# A nanobody against a helical face of a ribokinase-family kinase

The nanobody covered a mostly helical surface of a sugar/nucleoside kinase from Clostridium beijerinckii, where a patch of leucine and phenylalanine side chains lay among acidic and basic residues. Nothing was measured in a laboratory: structures and outcomes alike were computed.

Target sequence: MWTIDEARKTLVDIASKADIVMPGLDEADFLLGLTNKDDVADFFLNKEAKIVAVKLGPEGCYIKDKKEGVKVAGYNVSDLIQDTAGAGDGFAAGFLAGYLEKLSLNEIGQYANGVGTMATLVQGDMEGYPYYDQLMEFIGKRQGVER

Starting nanobody: DVQLVESGGGLVQAGGSLRVSCAASGRTDILLAMGWFRQAPGKEREFVAAISLLRDRTYYADSVKGRFTISRDSAKNTVYLQMNSLKPEDTAVYYCAAALRARPEQLGRPEKYNYWGQGTQVTVSS

Numbering is sequential along each chain and follows no antibody scheme. Each replacement was made in the incumbent, the best design up to that point.

## Trial 1: R101I

With R101I in CDR3, the binder was predicted to rank far below the incumbent. Arg101 had lain against target Arg8, Leu32 and Gly33, hydrogen-bonded to the backbone of target Asp29 and Phe30, and formed a salt bridge with that aspartate. Isoleucine cannot supply those polar contacts, which may explain why no reliable complex emerged.

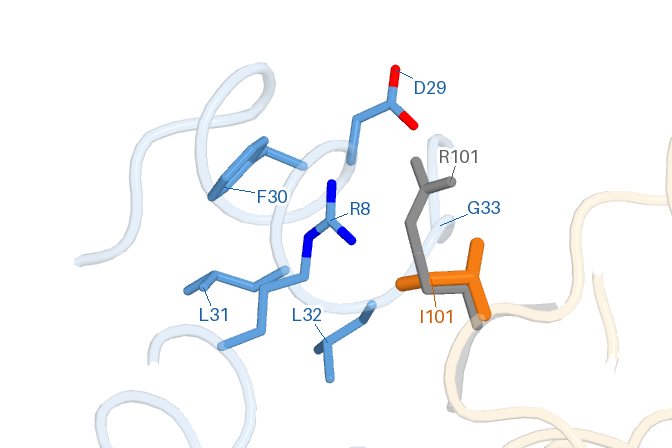
R101I overlaid on the earlier pose, with the old side chain gray, the new one orange and target residues, including Arg8, Asp29 and Phe30, blue. Here and below, any dashes link polar atoms that lie close in one sampled model; the text counts only contacts that most of the models share.

## Trial 2: R103Y

R103Y, also in CDR3, was modelled as a strongly affinity-reducing change. Arg103 had paired with target Asp29, and the variant could not be placed with confidence. A neutral, bulky ring was probably a poor partner for that carboxylate.

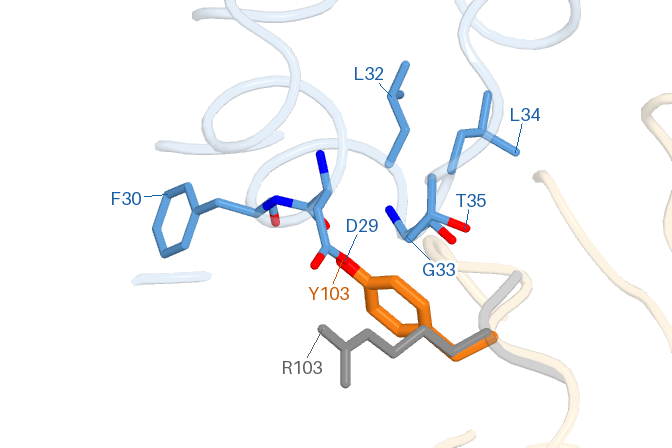
R103Y overlaid on the earlier pose, near target Asp29, Gly33 and Leu34.

## Trial 3: D29G

In silico, affinity declined steeply with D29G in CDR1. The binder's Asp29 had sat near the like-charged target Asp13 while its backbone hydrogen-bonded to target Lys47. Glycine removed the charge but left the pose uncertain, perhaps by loosening the loop.

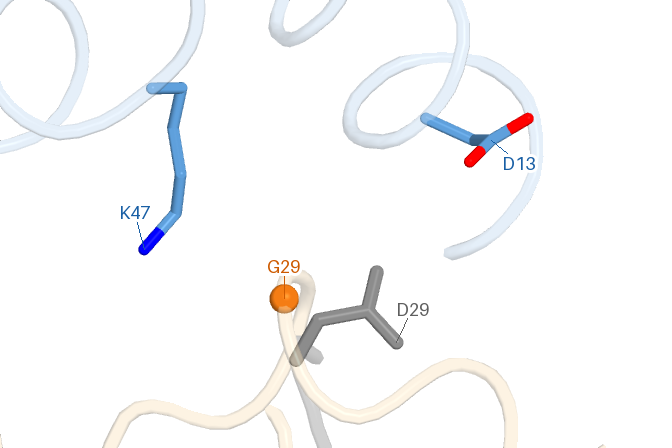
D29G beside target Asp13 and Lys47.

## Trial 4: D29Y

D29Y put the binder far below the incumbent in the predictions. Tyrosine also removed the charge near target Asp13, yet gave no dependable placement. Since both a tiny and a large residue fared badly, aspartate may have helped shape the backbone that met target Lys47.

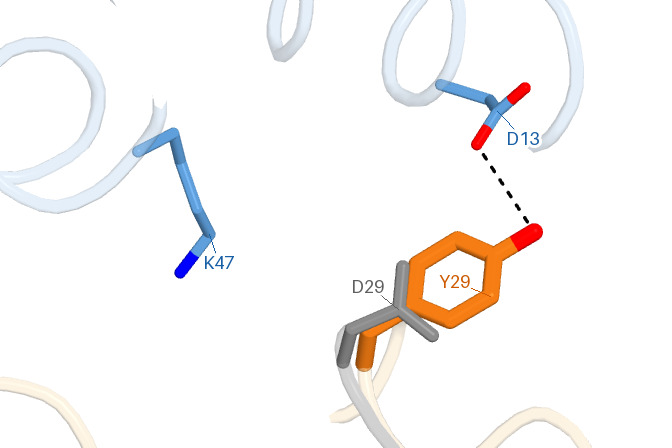
D29Y beside target Asp13 and Lys47.

## Trial 5: L100S

L100S in CDR3 greatly reduced modelled affinity. Leu100 had only grazed target Asp5, Lys9, Leu31 and Leu32, so its contacts hardly explained the loss of a credible pose. Its hydrophobic bulk may have supported the loop itself.

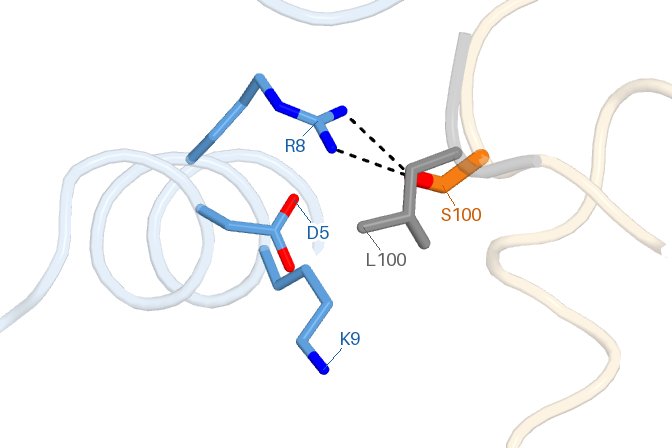
L100S near target Asp5, Arg8 and Lys9.

## Trial 6: R101P

Computed affinity fell sharply with R101P, and the binder found no settled position. Proline cannot reproduce arginine's hydrogen bonds to the backbone of target Asp29 and Phe30, and its ring may also have distorted CDR3.

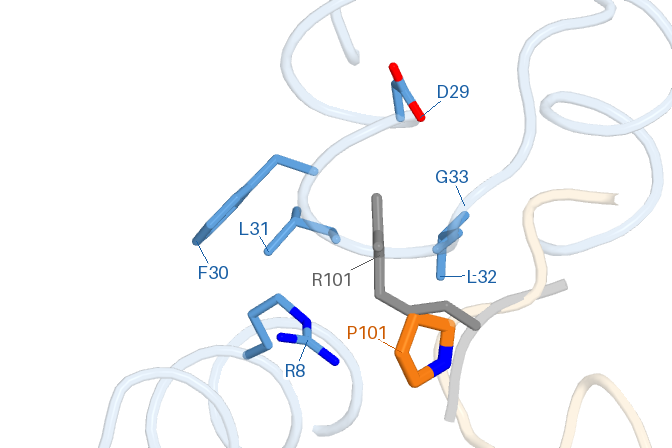
R101P with target Arg8 and the stretch from Asp29 to Gly33.

## Trial 7: L54I

With L54I in CDR2, the binder's predicted rank was far beneath the incumbent's. Leu54 had rested against target Asp39, whereas its isomer yielded no trustworthy complex. Size and hydrophobicity were preserved, so branching next to the backbone was a plausible cause.

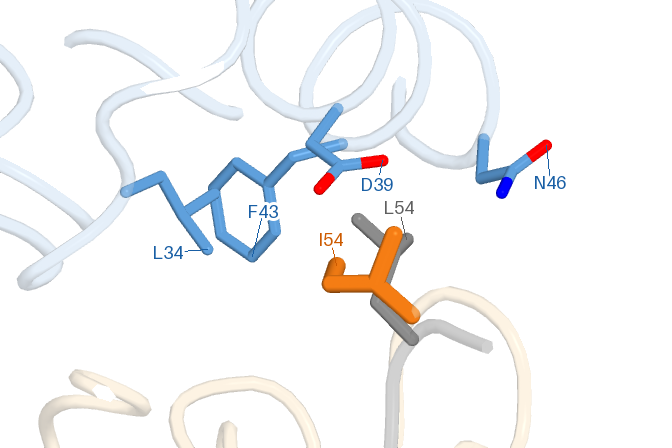
L54I among target Leu34, Asp39, Phe43 and Asn46.

## Trial 8: L54S

L54S was another strongly affinity-reducing replacement in the model, with an unresolved pose. Although a hydroxyl can hydrogen-bond to a carboxylate, serine was probably too short to replace leucine's packing against target Asp39.

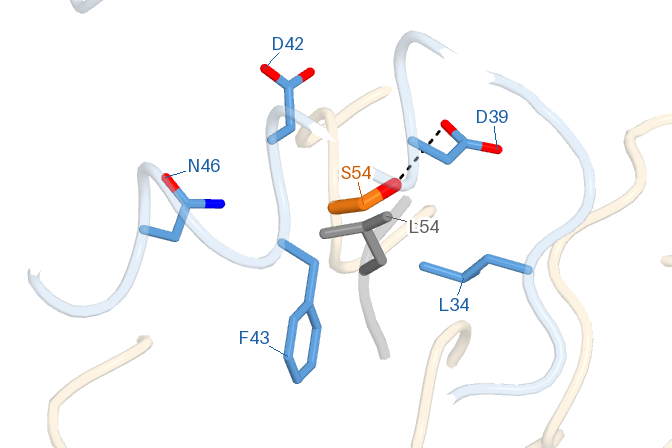
L54S near target Asp39, Asp42 and Phe43.

## Trial 9: L54Y

Predicted affinity dropped far below the incumbent's with L54Y. No convincing arrangement replaced leucine's contact with target Asp39. The aromatic ring may have been too large for the space beside that helix.

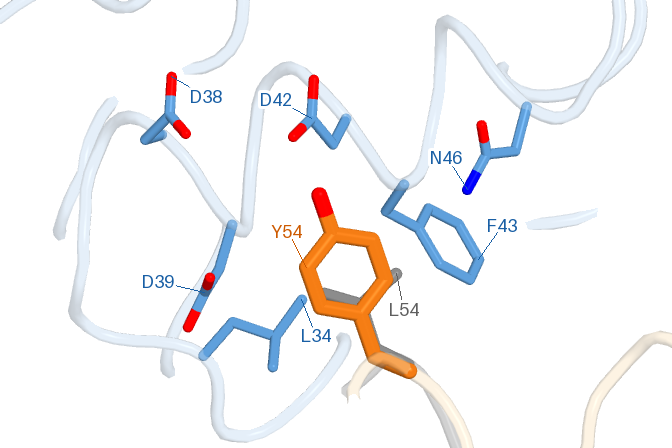
L54Y overlaid on the earlier pose, near target Asp39, Asp42, Phe43 and Asn46.

## Trial 10: R101V

The R101V variant was predicted to trail the incumbent by a wide margin, and its placement was unreliable. Like isoleucine and proline, valine lacks the reach and hydrogen-bond donors with which arginine engaged target Asp29 and Phe30, suggesting a shared cause.

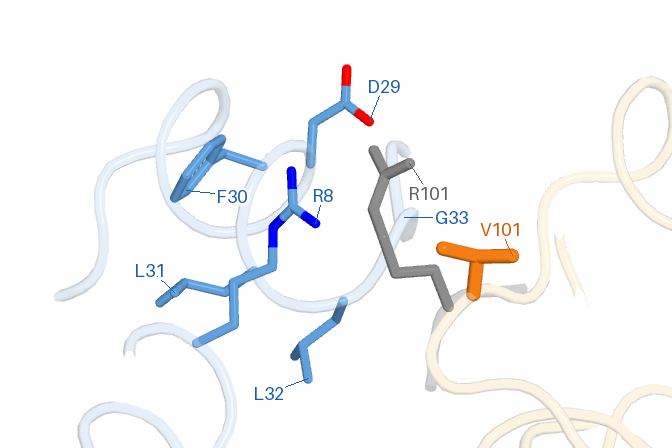
R101V overlaid on the earlier pose, with target Arg8, Asp29, Phe30 and Leu32.

## Trial 11: L54V

L54V weakened modelled binding severely and left no well-defined complex. Valine branches like isoleucine and has less reach than leucine toward target Asp39. Taken together, the replacements here suggested that leucine's particular shape mattered.

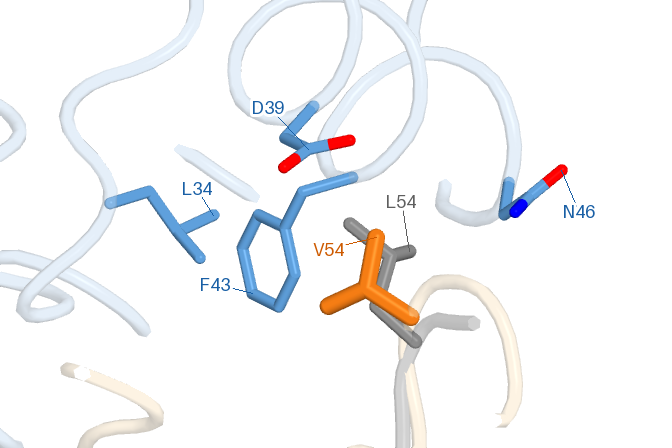
L54V among target Leu34, Asp39, Phe43 and Asn46.

## Trial 12: L100F

In silico, affinity declined with L100F. Where leucine had made only glancing contact, the ring packed against target Asp5, Arg8 and Lys9. However, binder Asp1 lost its salt bridge to target Lys9, and binder Arg55 its packing against target Asp39. Accommodating the ring may have shifted the nanobody at a net cost.

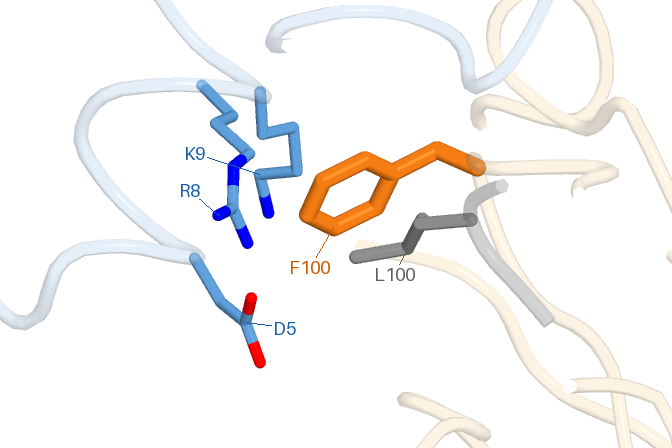
L100F beside target Asp5, Arg8 and Lys9.

## Trial 13: R103L

With R103L, the binder was predicted to rank below the incumbent. Leucine could not keep the salt bridge to target Asp29, and the pose was doubtful. The setback was smaller than with tyrosine, but both pointed to the value of a positive charge here.

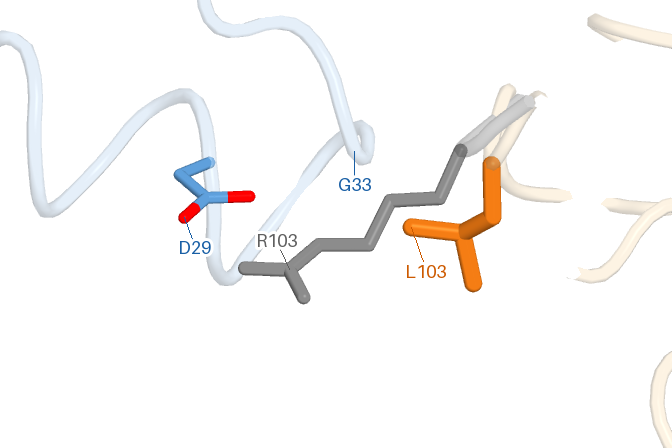
R103L near target Asp29 and Gly33.

## Trial 14: N114H

N114H in CDR3 was roughly affinity-neutral in the model. Histidine kept asparagine's hydrogen bond to target Asp5 and added packing against it, without evident benefit. Either polar side chain seemed adequate, and the incumbent retained Asn114.

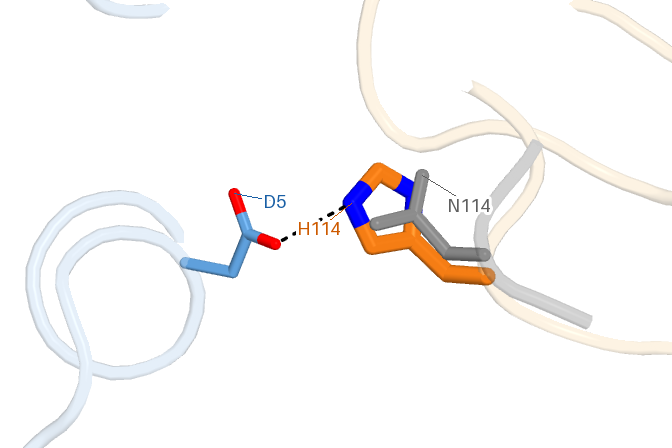
N114H beside target Asp5.

## Trial 15: A102V

Computed affinity fell heavily with A102V in CDR3. Ala102 had made a main-chain hydrogen bond to the backbone of target Leu32, and the variant had no secure pose. Valine can make the same bond in principle, but its branched side chain may have prevented so close an approach.

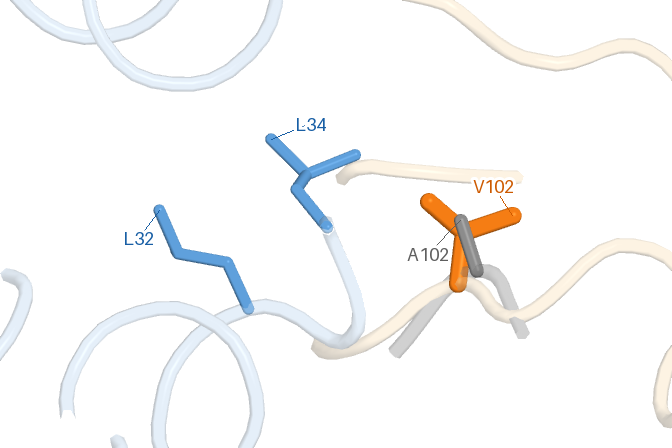
A102V near target Leu32 and Leu34.

## Trial 16: I30L

With I30L in CDR1, the binder was predicted to rank above the incumbent, and the replacement was carried forward. Ile30 had leaned on target Lys9, whereas Leu30 met target Asp13, one helical turn along. Leucine's shape may have fitted that helix better. The contacts did not fully explain the gain, because binder Asp29 lost its backbone hydrogen bond to target Lys47, and binder Arg101 its salt bridge to target Asp29.

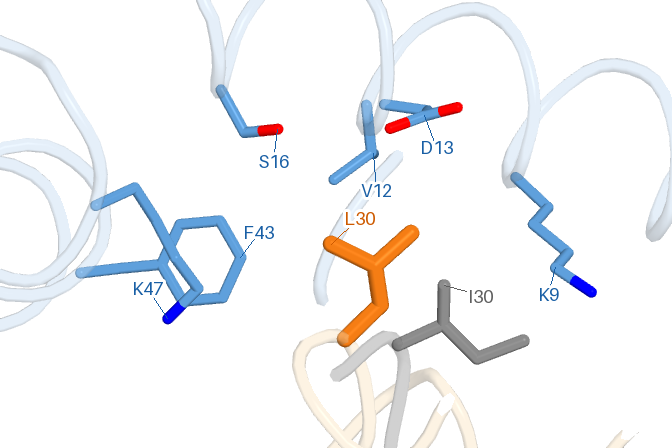
I30L with target Lys9, Val12, Asp13 and Lys47.

## Trial 17: R27G

R27G, added to I30L in CDR1, was modelled as an affinity-enhancing change and was kept. Arg27 had formed a salt bridge with target Asp13 but also lay near the positive target Lys9. Glycine made no persistent contact, while binder Asp29 regained its backbone hydrogen bond to target Lys47. Relief of repulsion or a freer loop may have outweighed the lost ion pair.

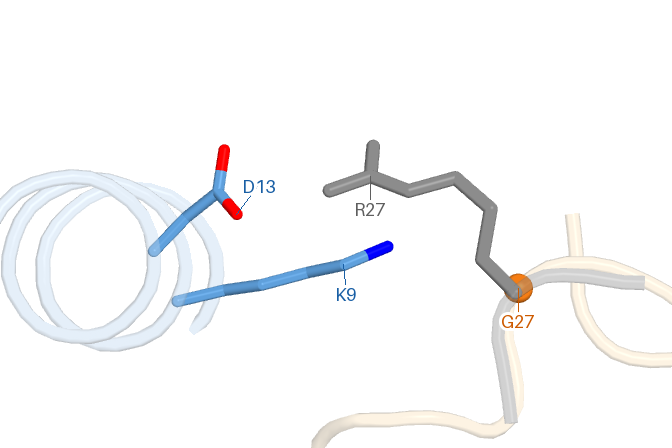
R27G near target Lys9 and Asp13.

## The resulting design

The best design carried I30L and R27G. Its predicted interface was confident, and it ranked far above the starting nanobody.

Final sequence: DVQLVESGGGLVQAGGSLRVSCAASGGTDLLLAMGWFRQAPGKEREFVAAISLLRDRTYYADSVKGRFTISRDSAKNTVYLQMNSLKPEDTAVYYCAAALRARPEQLGRPEKYNYWGQGTQVTVSS

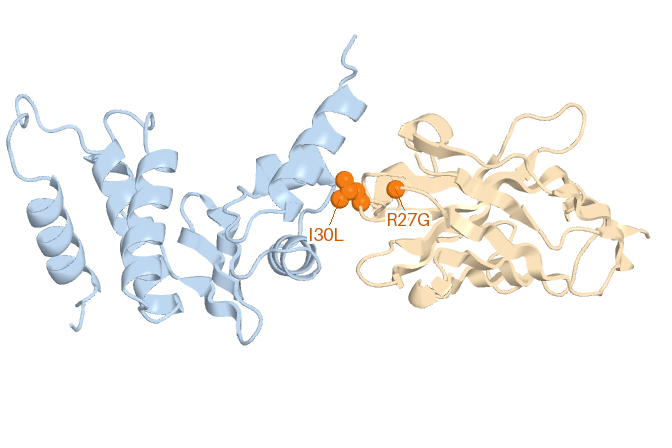
The final complex, with the target pale blue, the binder pale orange and the I30L and R27G sites marked by orange spheres.

## What this target wants from a binder

The predictions favored a CDR3 fitted closely to the target stretch from Asp29 to Gly33. On the binder, that meant Arg101 for packing and hydrogen bonds to the target backbone, a small Ala102 for main-chain pairing, and a positive Arg103 facing target Asp29. Leucine was preferred to serine or phenylalanine at position 100, while asparagine or histidine at 114 served target Asp5.

In CDR2, they favored Leu54 against target Asp39. Binder Arg55 formed salt bridges with target Asp39 and Asp42, and binder Arg57 with Asp39, although neither arginine was varied.

In CDR1, they favored Leu30 against target Val12 and Asp13, aspartate at 29 and, with Leu30 present, glycine at 27. The binder's Leu32, also untested, covered target Leu32 and Phe43.

The predictions argued against uncharged replacements for Arg101 or Arg103, against glycine or tyrosine at binder position 29, and against shrinking or enlarging Leu54. Side chains branched next to the backbone were also disfavored at binder positions 30, 54 and 102, even where the difference looked conservative.